# Designing a minibinder for a tetratricopeptide repeat protein

The target is a tetratricopeptide repeat protein.

Target sequence: MAAKPLPPEIAEAFQAHTLRARTAWKAGDIAAAEADYLAAWALLPEPKLAYDRAQSMTGGLVKFFRDTHQPAKARPWLERMREAYGPADGTGHVEFMAATVDHEAGDLDAAYRGFHAQYQRFKKRPFEGEDPKYLAFYLKRASGG

Starting binder sequence: MMDEQLIEILQRLRRAFEKIVKLIDYMKKNPDSVTEKDVLKLEEYLDEFADEFRRLERYLASR

Modelled complex:
Amino acid sequence: MAAKPLPPEIAEAFQAHTLRARTAWKAGDIAAAEADYLAAWALLPEPKLAYDRAQSMTGGLVKFFRDTHQPAKARPWLERMREAYGPADGTGHVEFMAATVDHEAGDLDAAYRGFHAQYQRFKKRPFEGEDPKYLAFYLKRASGG
Amino acid sequence: MMDEQLIEILQRLRRAFEKIVKLIDYMKKNPDSVTEKDVLKLEEYLDEFADEFRRLERYLASR
Repeated sequence: MAAKPLPPEIAEAFQAHTLRARTAWKAGDIAAAEADYLAAWALLPEPKLAYDRAQSMTGGLVKFFRDTHQPAKARPWLERMREAYGPADGTGHVEFMAATVDHEAGDLDAAYRGFHAQYQRFKKRPFEGEDPKYLAFYLKRASGG
Repeated sequence: MMDEQLIEILQRLRRAFEKIVKLIDYMKKNPDSVTEKDVLKLEEYLDEFADEFRRLERYLASR
């Protein structure tokens, strides 16, 4: 079933929070950015994952916590992301993100296994447009390093 | 079925793209009214589109 748009009043309030969060993140105020992203999430009606914006936001929050050096906080959002995209997601998108979170958490054996599974299916494609450190890490470990 | 996931991806792409087009059309018609907030909105919509476009690429590669 296709996800639906937020009601207009909620959509407006939701976006006010996400824009404040983006501004705070650009200014280096990670705590304020986090607070605004979570406030946006809290505005979503139940069931939250029925909404298009909620589905994309799960991935956005994984990236936020990963890229602000909080991989432990990213893990619950990975599980919500997995729910949002479903168990039959043939793209490998969630699994690639999971491997990047493992890498940033220092779980390098798990990160390698996740990246290896993606590389076997897609070669370099999932790594394109991502931080080049992930492909470099994978290729070094794959060569025996 | 494969077509169901592809249709979902294309619907999400279309929705993100429509927001981008509408915002750009607004900015074109109202250039003196454009603010930094409009640029942040555009950035947000572009991120949504790019994420879903990567899902499309991977989906097609997996078939």

All structures here are models, and every effect on binding is a prediction that has yet to be tested by experiment.

## Candidate 1: E8→R

With E8→R in the binder's first helix, computed binding goes down. The original glutamate only grazes target Q55, and the arginine variant has no reliable docked position. So small a contact does not explain the loss, though the longer, oppositely charged side chain may be a poor fit here. The starting sequence remains the working design, the best so far and the basis for the next swap.

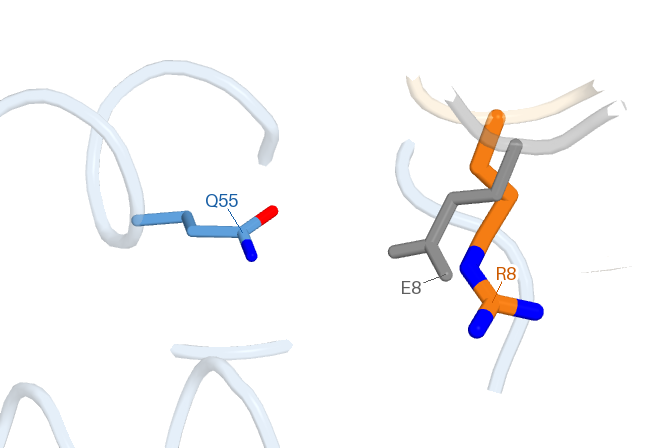
E8→R beside target Q55, with the old side chain in gray, the new one in orange and target residues in blue. Here and below, any dashes link polar atoms that lie close in one sampled model; only those that persist from model to model count as bonds in the text.

## Candidate 2: E43→P + E44→L

Computed binding goes down for E43→P + E44→L, both in the second helix. Binder E43 forms salt bridges with target R22 and K26, while E44 pairs with R22 and R53 and hydrogen-bonds to Q15 and T18. The variant cannot be placed with confidence. Both swaps remove an acid facing a basic surface, and proline also tends to disrupt helices, so either could be responsible. Neither is kept.

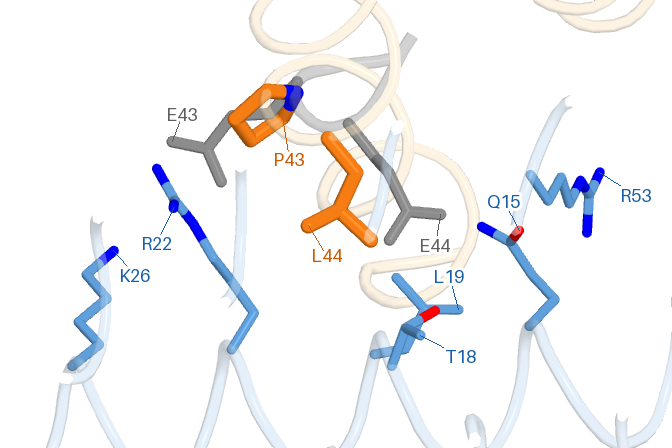
E43→P + E44→L among target Q15, T18, R22, K26 and R53.

## Candidate 3: K37→Y + Y45→N

The second-helix pair K37→Y + Y45→N sends computed binding down, and is discarded. In the working design, K37 rests against target L19 and Y45 hydrogen-bonds to target Q15. After the swaps, the binding position is uncertain. Asparagine may be too short to reach where tyrosine does, but its effect cannot be separated from that of the new ring at 37.

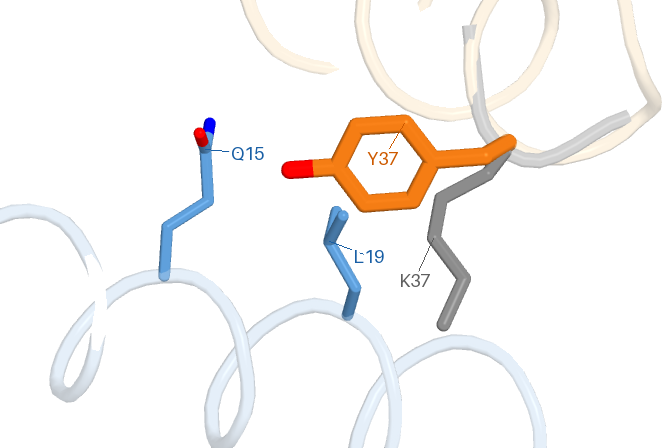
K37→Y near target Q15 and L19, with the variant superimposed on the earlier design's pose.

## Candidate 4: K41→N + R55→K

When K41→N + R55→K is tried, computed binding goes down. Binder K41 lies along target Q15 and L19; binder R55 lies against Y85 and H93 and forms a salt bridge with D89. No dependable complex emerges for the variant. Asparagine lacks lysine's long hydrocarbon stem, and lysine lacks arginine's flat guanidinium group, so lost packing is plausible at either site. Both original residues stay.

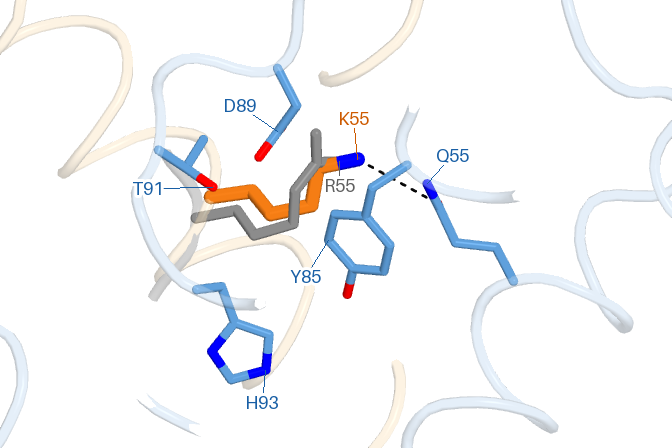
R55→K among target Q55, Y85, D89, T91 and H93.

## Candidate 5: Y59→H

Y59→H leaves computed binding about the same. Near the end of the second helix, either ring just brushes target T91, which suggests that the exchange matters little locally. Elsewhere, binder E44 loses its salt bridge to target R53, and binder R55 and R58 lose some packing, without a clear overall cost. The working design retains tyrosine.

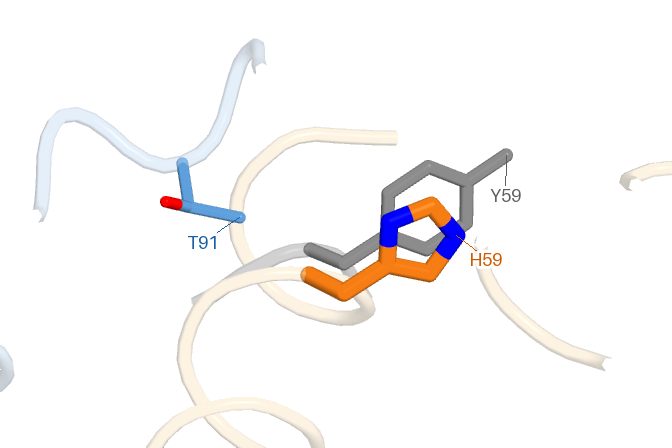
Y59→H next to target T91.

## Candidate 6: V39→K

With V39→K, computed binding goes up. Neither residue at this second-helix position makes a consistent contact with the target, and the only gain is a distant one, binder R12 settling against target D52. The contacts offer no direct explanation. Lysine favors helices more than valine does, so an effect on the binder's own structure is possible. K39 joins the working design.

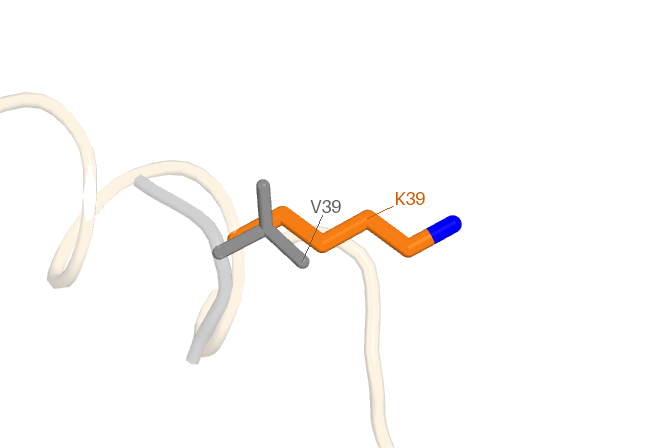
V39→K, with no target residue near enough to be shown.

## Candidate 7: E43→M + S62→E

For E43→M + S62→E, computed binding goes down sharply. In the working design, E43 pairs with target K26, and S62, near the binder's C-terminus, sits against target F122. The variant has no trustworthy pose. Methionine cannot form the salt bridge, while glutamate brings bulk and charge to an aromatic contact. Either could be costly, and the pair is dropped.

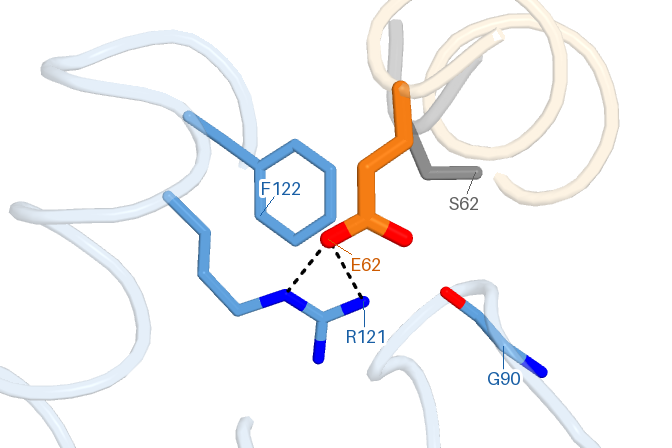
S62→E near target G90, R121 and F122.

## Candidate 8: D47→N + Y59→V

Computed binding goes down steeply with D47→N + Y59→V, so neither swap is adopted. Binder D47 forms a salt bridge with target R22, whereas Y59 has only a glancing contact with T91. The model cannot settle how the variant docks. Asparagine keeps aspartate's shape without its charge, making the lost ion pair a reasonable suspect, although valine could also weaken the helix.

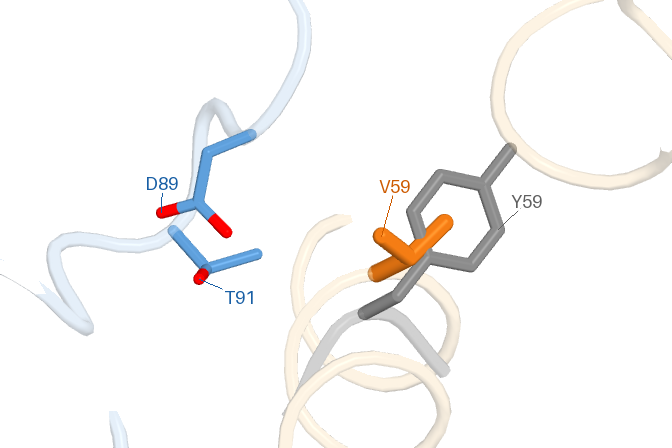
Y59→V near target D89 and T91.

## Candidate 9: E43→W

E43→W alone takes computed binding down by a large margin. The glutamate's salt bridge to target K26 gives way to a bulky, neutral ring, and no convincing pose remains. This isolates position 43, where proline and methionine also appear in poorer candidates. The simplest inference is that this basic patch prefers a negative partner. E43 stays.

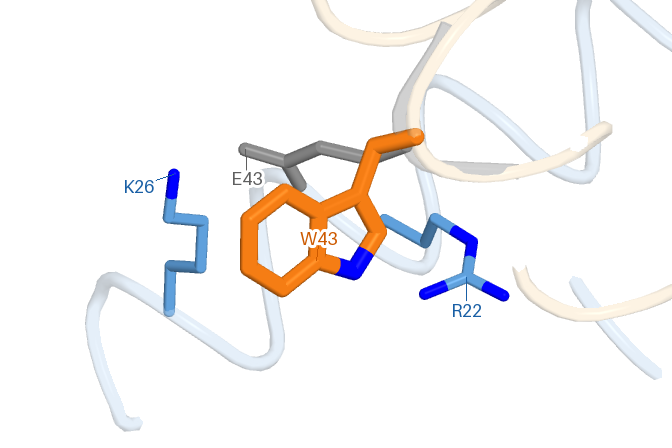
E43→W facing target R22 and K26.

## Candidate 10: R58→F

With R58→F, computed binding goes up. The arginine, late in the second helix, lies against target T91, H93 and P126 and hydrogen-bonds to H93 and the P126 backbone. Phenylalanine gives up those bonds but keeps the packing and extends it to G92 and F96. A nonpolar ring probably suits this aromatic, proline-lined site better than a charge does.

Nearby, binder S62 gains contact with target T91, and binder R54 no longer sits close to the like-charged target K63. F58 is carried forward.

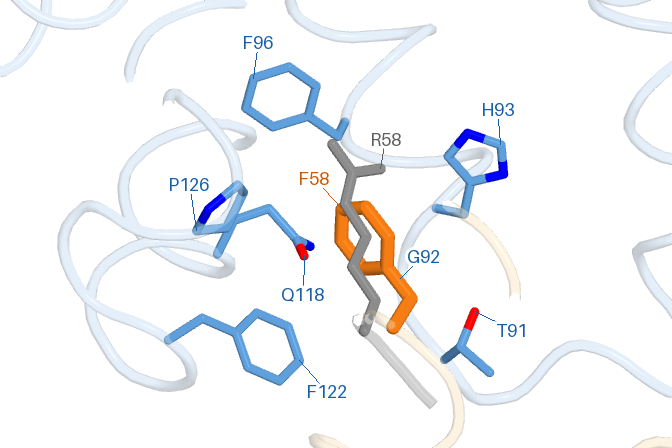
R58→F among target T91, G92, H93, F96, F122 and P126.

## Candidate 11: E8→T + Q11→N

The first-helix pair E8→T + Q11→N leaves computed binding essentially level. In the current model, E8 hydrogen-bonds to the backbone of target A3; threonine merely skims M1. Position 11 has no lasting target contact with either amide. Binder R12 gains packing against target Y85, and binder R54 a hydrogen bond to the E128 backbone, perhaps offsetting the loss. The working design is unchanged.

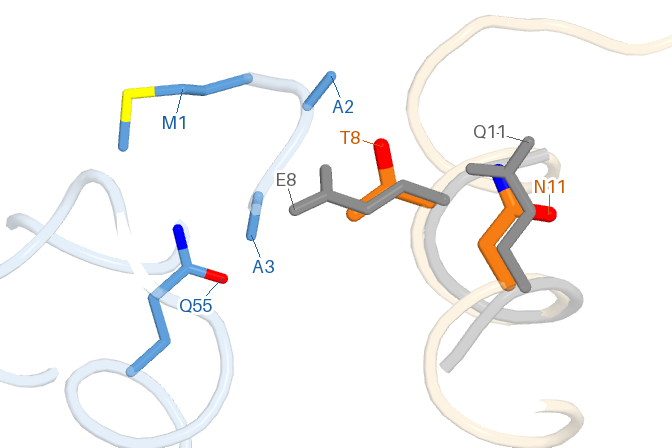
E8→T + Q11→N near target M1, A2, A3 and Q55.

## Candidate 12: D47→Y

Computed binding goes down with D47→Y. Tyrosine lies against target R22 in place of aspartate's salt bridge, and binder E44 loses its own packing against that arginine. Together with the asparagine in candidate 8, this suggests that R22 is better served by a negative charge than by a neutral neighbor. D47 is retained.

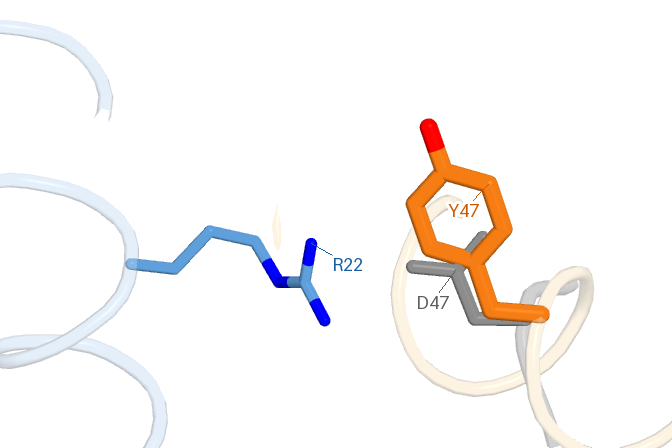
D47→Y beside target R22.

## Candidate 13: E52→I + R54→K

E52→I + R54→K moves computed binding up. Binder E52 has no regular target contact, and isoleucine only just reaches target S56. At 54, lysine preserves arginine's salt bridge to target E130 and hydrogen bond to the P126 backbone, while adding a bond to the E128 backbone and packing against H93. Its compact charged tip may fit this loop well, though the swaps are not tested separately.

Other contacts shift too: binder E43 gains a salt bridge to target R22, while binder E48 and D51 lose theirs to R53 and K63. Both swaps enter the working design.

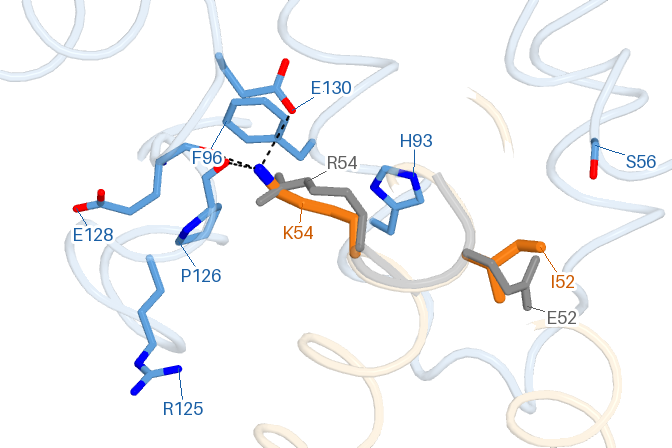
E52→I + R54→K with target S56, H93, P126, E128 and E130.

## Candidate 14: E8→V + F58→L

After E8→V + F58→L, computed binding is about where it was. Valine keeps glutamate's contact with target A2 but cannot reproduce its hydrogen bond to the A3 backbone. Leucine still meets target H93, trading phenylalanine's contacts with G92, F122 and P126 for T91 and R125. Position 58 may therefore need nonpolar bulk more than a ring specifically. Neither swap is taken up.

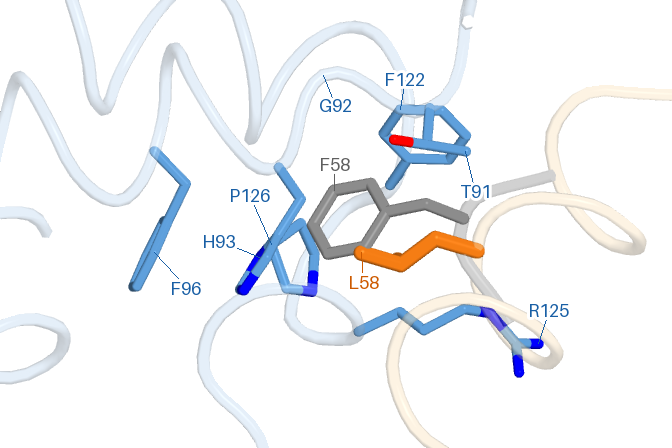
F58→L among target T91, G92, H93, F122, R125 and P126.

## Candidate 15: R12→I + K37→F

Computed binding holds roughly steady with R12→I + K37→F. Binder R12 hydrogen-bonds to target Q55 and S56, whereas isoleucine simply rests against D52. Phenylalanine at 37 touches target L19, as lysine does. A ring is thus tolerated there in this setting, which casts some suspicion on Y45→N in candidate 3 without settling the matter. R12 and K37 remain.

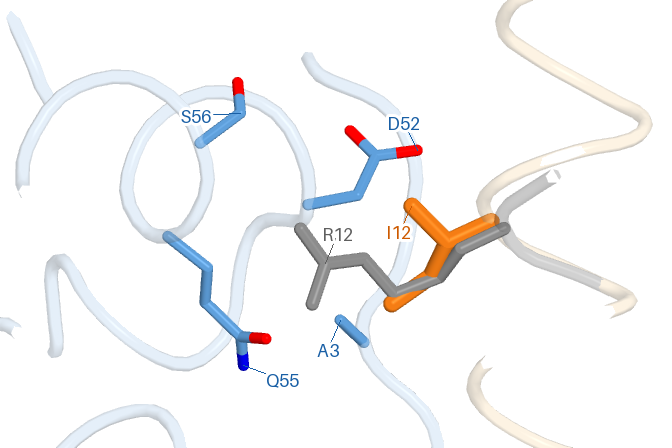
R12→I near target A3, D52, Q55 and S56.

## Candidate 16: Q11→N + D51→G

With Q11→N + D51→G, computed binding goes up. Position 11 again makes no consistent target contact. Binder D51 hydrogen-bonds to target Y85 and H93, while glycine only brushes H93. Elsewhere, binder K54 gains packing against target E130, F58 against F96, and Q5 hydrogen-bonds to the D89 backbone.

Removing the aspartate may let its neighbors seat better or avoid the cost of burying a charge. Q11→N brings no clear gain in candidate 11, which points toward glycine, but neither swap is tried alone. Both are kept.

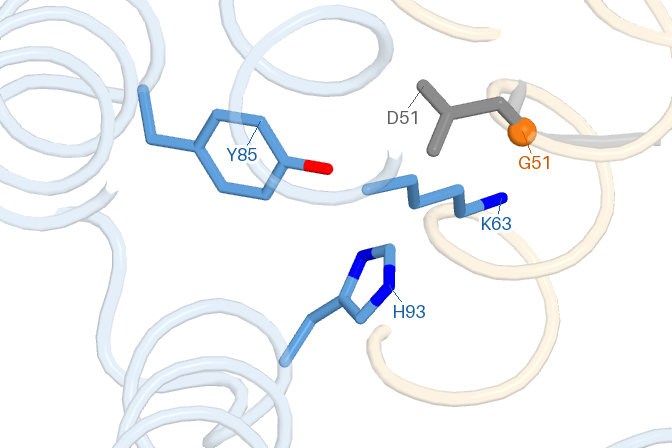
D51→G near target K63, Y85 and H93.

## Candidate 17: R12→K

R12→K makes little difference to computed binding. Arginine lies against target D52 and hydrogen-bonds to Q55 and S56; lysine keeps the Q55 bond and forms a salt bridge with D52. Binder E8 and R15 lose contacts with the target's N-terminal stretch. Given the similar outcome with isoleucine, position 12 appears permissive. The working design keeps arginine.

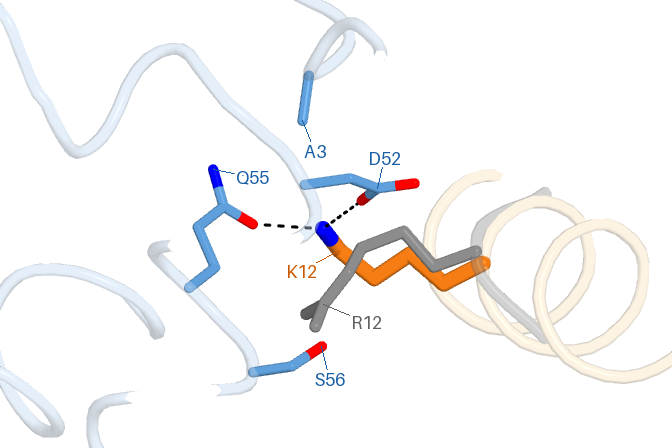
R12→K beside target A3, D52, Q55 and S56.

## Candidate 18: E8→T + E57→W

For E8→T + E57→W, computed binding is largely unchanged. Threonine only grazes target M1 and A2, giving up glutamate's packing against A2 and hydrogen bond to the A3 backbone. Binder E57 has no persistent target contact, while tryptophan reaches target R125. The gain and loss may cancel, or both may be minor. The pair is not carried forward.

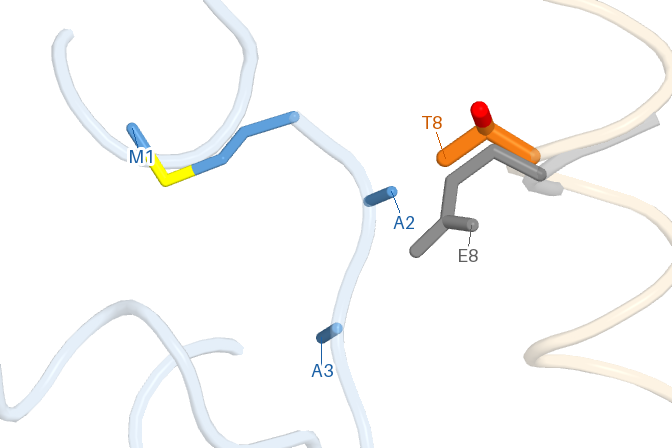
E8→T near target M1, A2 and A3.

## The resulting design

Candidate 16 is the best overall, combining Q11→N + V39→K + D51→G + E52→I + R54→K + R58→F. Its predicted binding is far better than that of the starting design, and its interface is modeled with confidence.

Final binder sequence: MMDEQLIEILNRLRRAFEKIVKLIDYMKKNPDSVTEKDKLKLEEYLDEFAGIFKRLEFYLASR

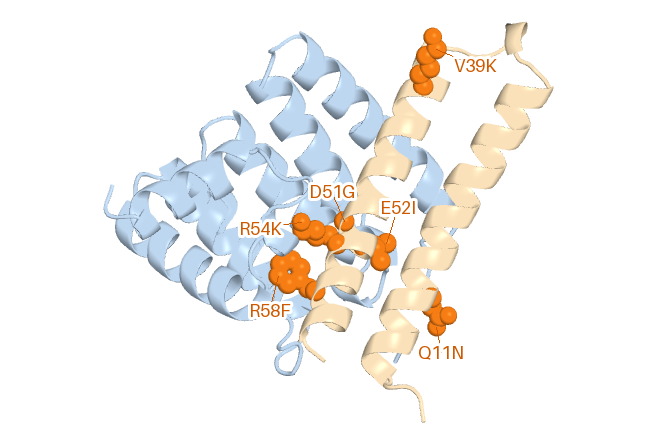
The whole final complex, with the target in pale blue, the binder in pale orange and side chains that differ from the start as orange spheres.

## What the target wants from a binder

The predictions favor a second helix that matches two different surfaces. Facing target R22, K26 and R53, they favor acids at binder positions 43, 44 and 47, with the clearest evidence at 43 and 47. Beside these, binder K41 and Y45 meet target Q15, though neither is tested alone.

Farther along, they favor a nonpolar side chain at binder 58, with phenylalanine nestled among target H93, F96, F122 and P126. Positive residues at binder 54 and 55 complement target E130 and D89. Glycine at 51, isoleucine at 52 and lysine at 54 are supported only as members of pairs, and the benefit of lysine at 39 remains unexplained.

The first helix adds polar contacts through Q5, E8, R12 and R15, with some freedom at 8 and 12. The models argue against arginine at 8 and, most consistently, against replacing the acids that face the target's basic patch with neutral side chains.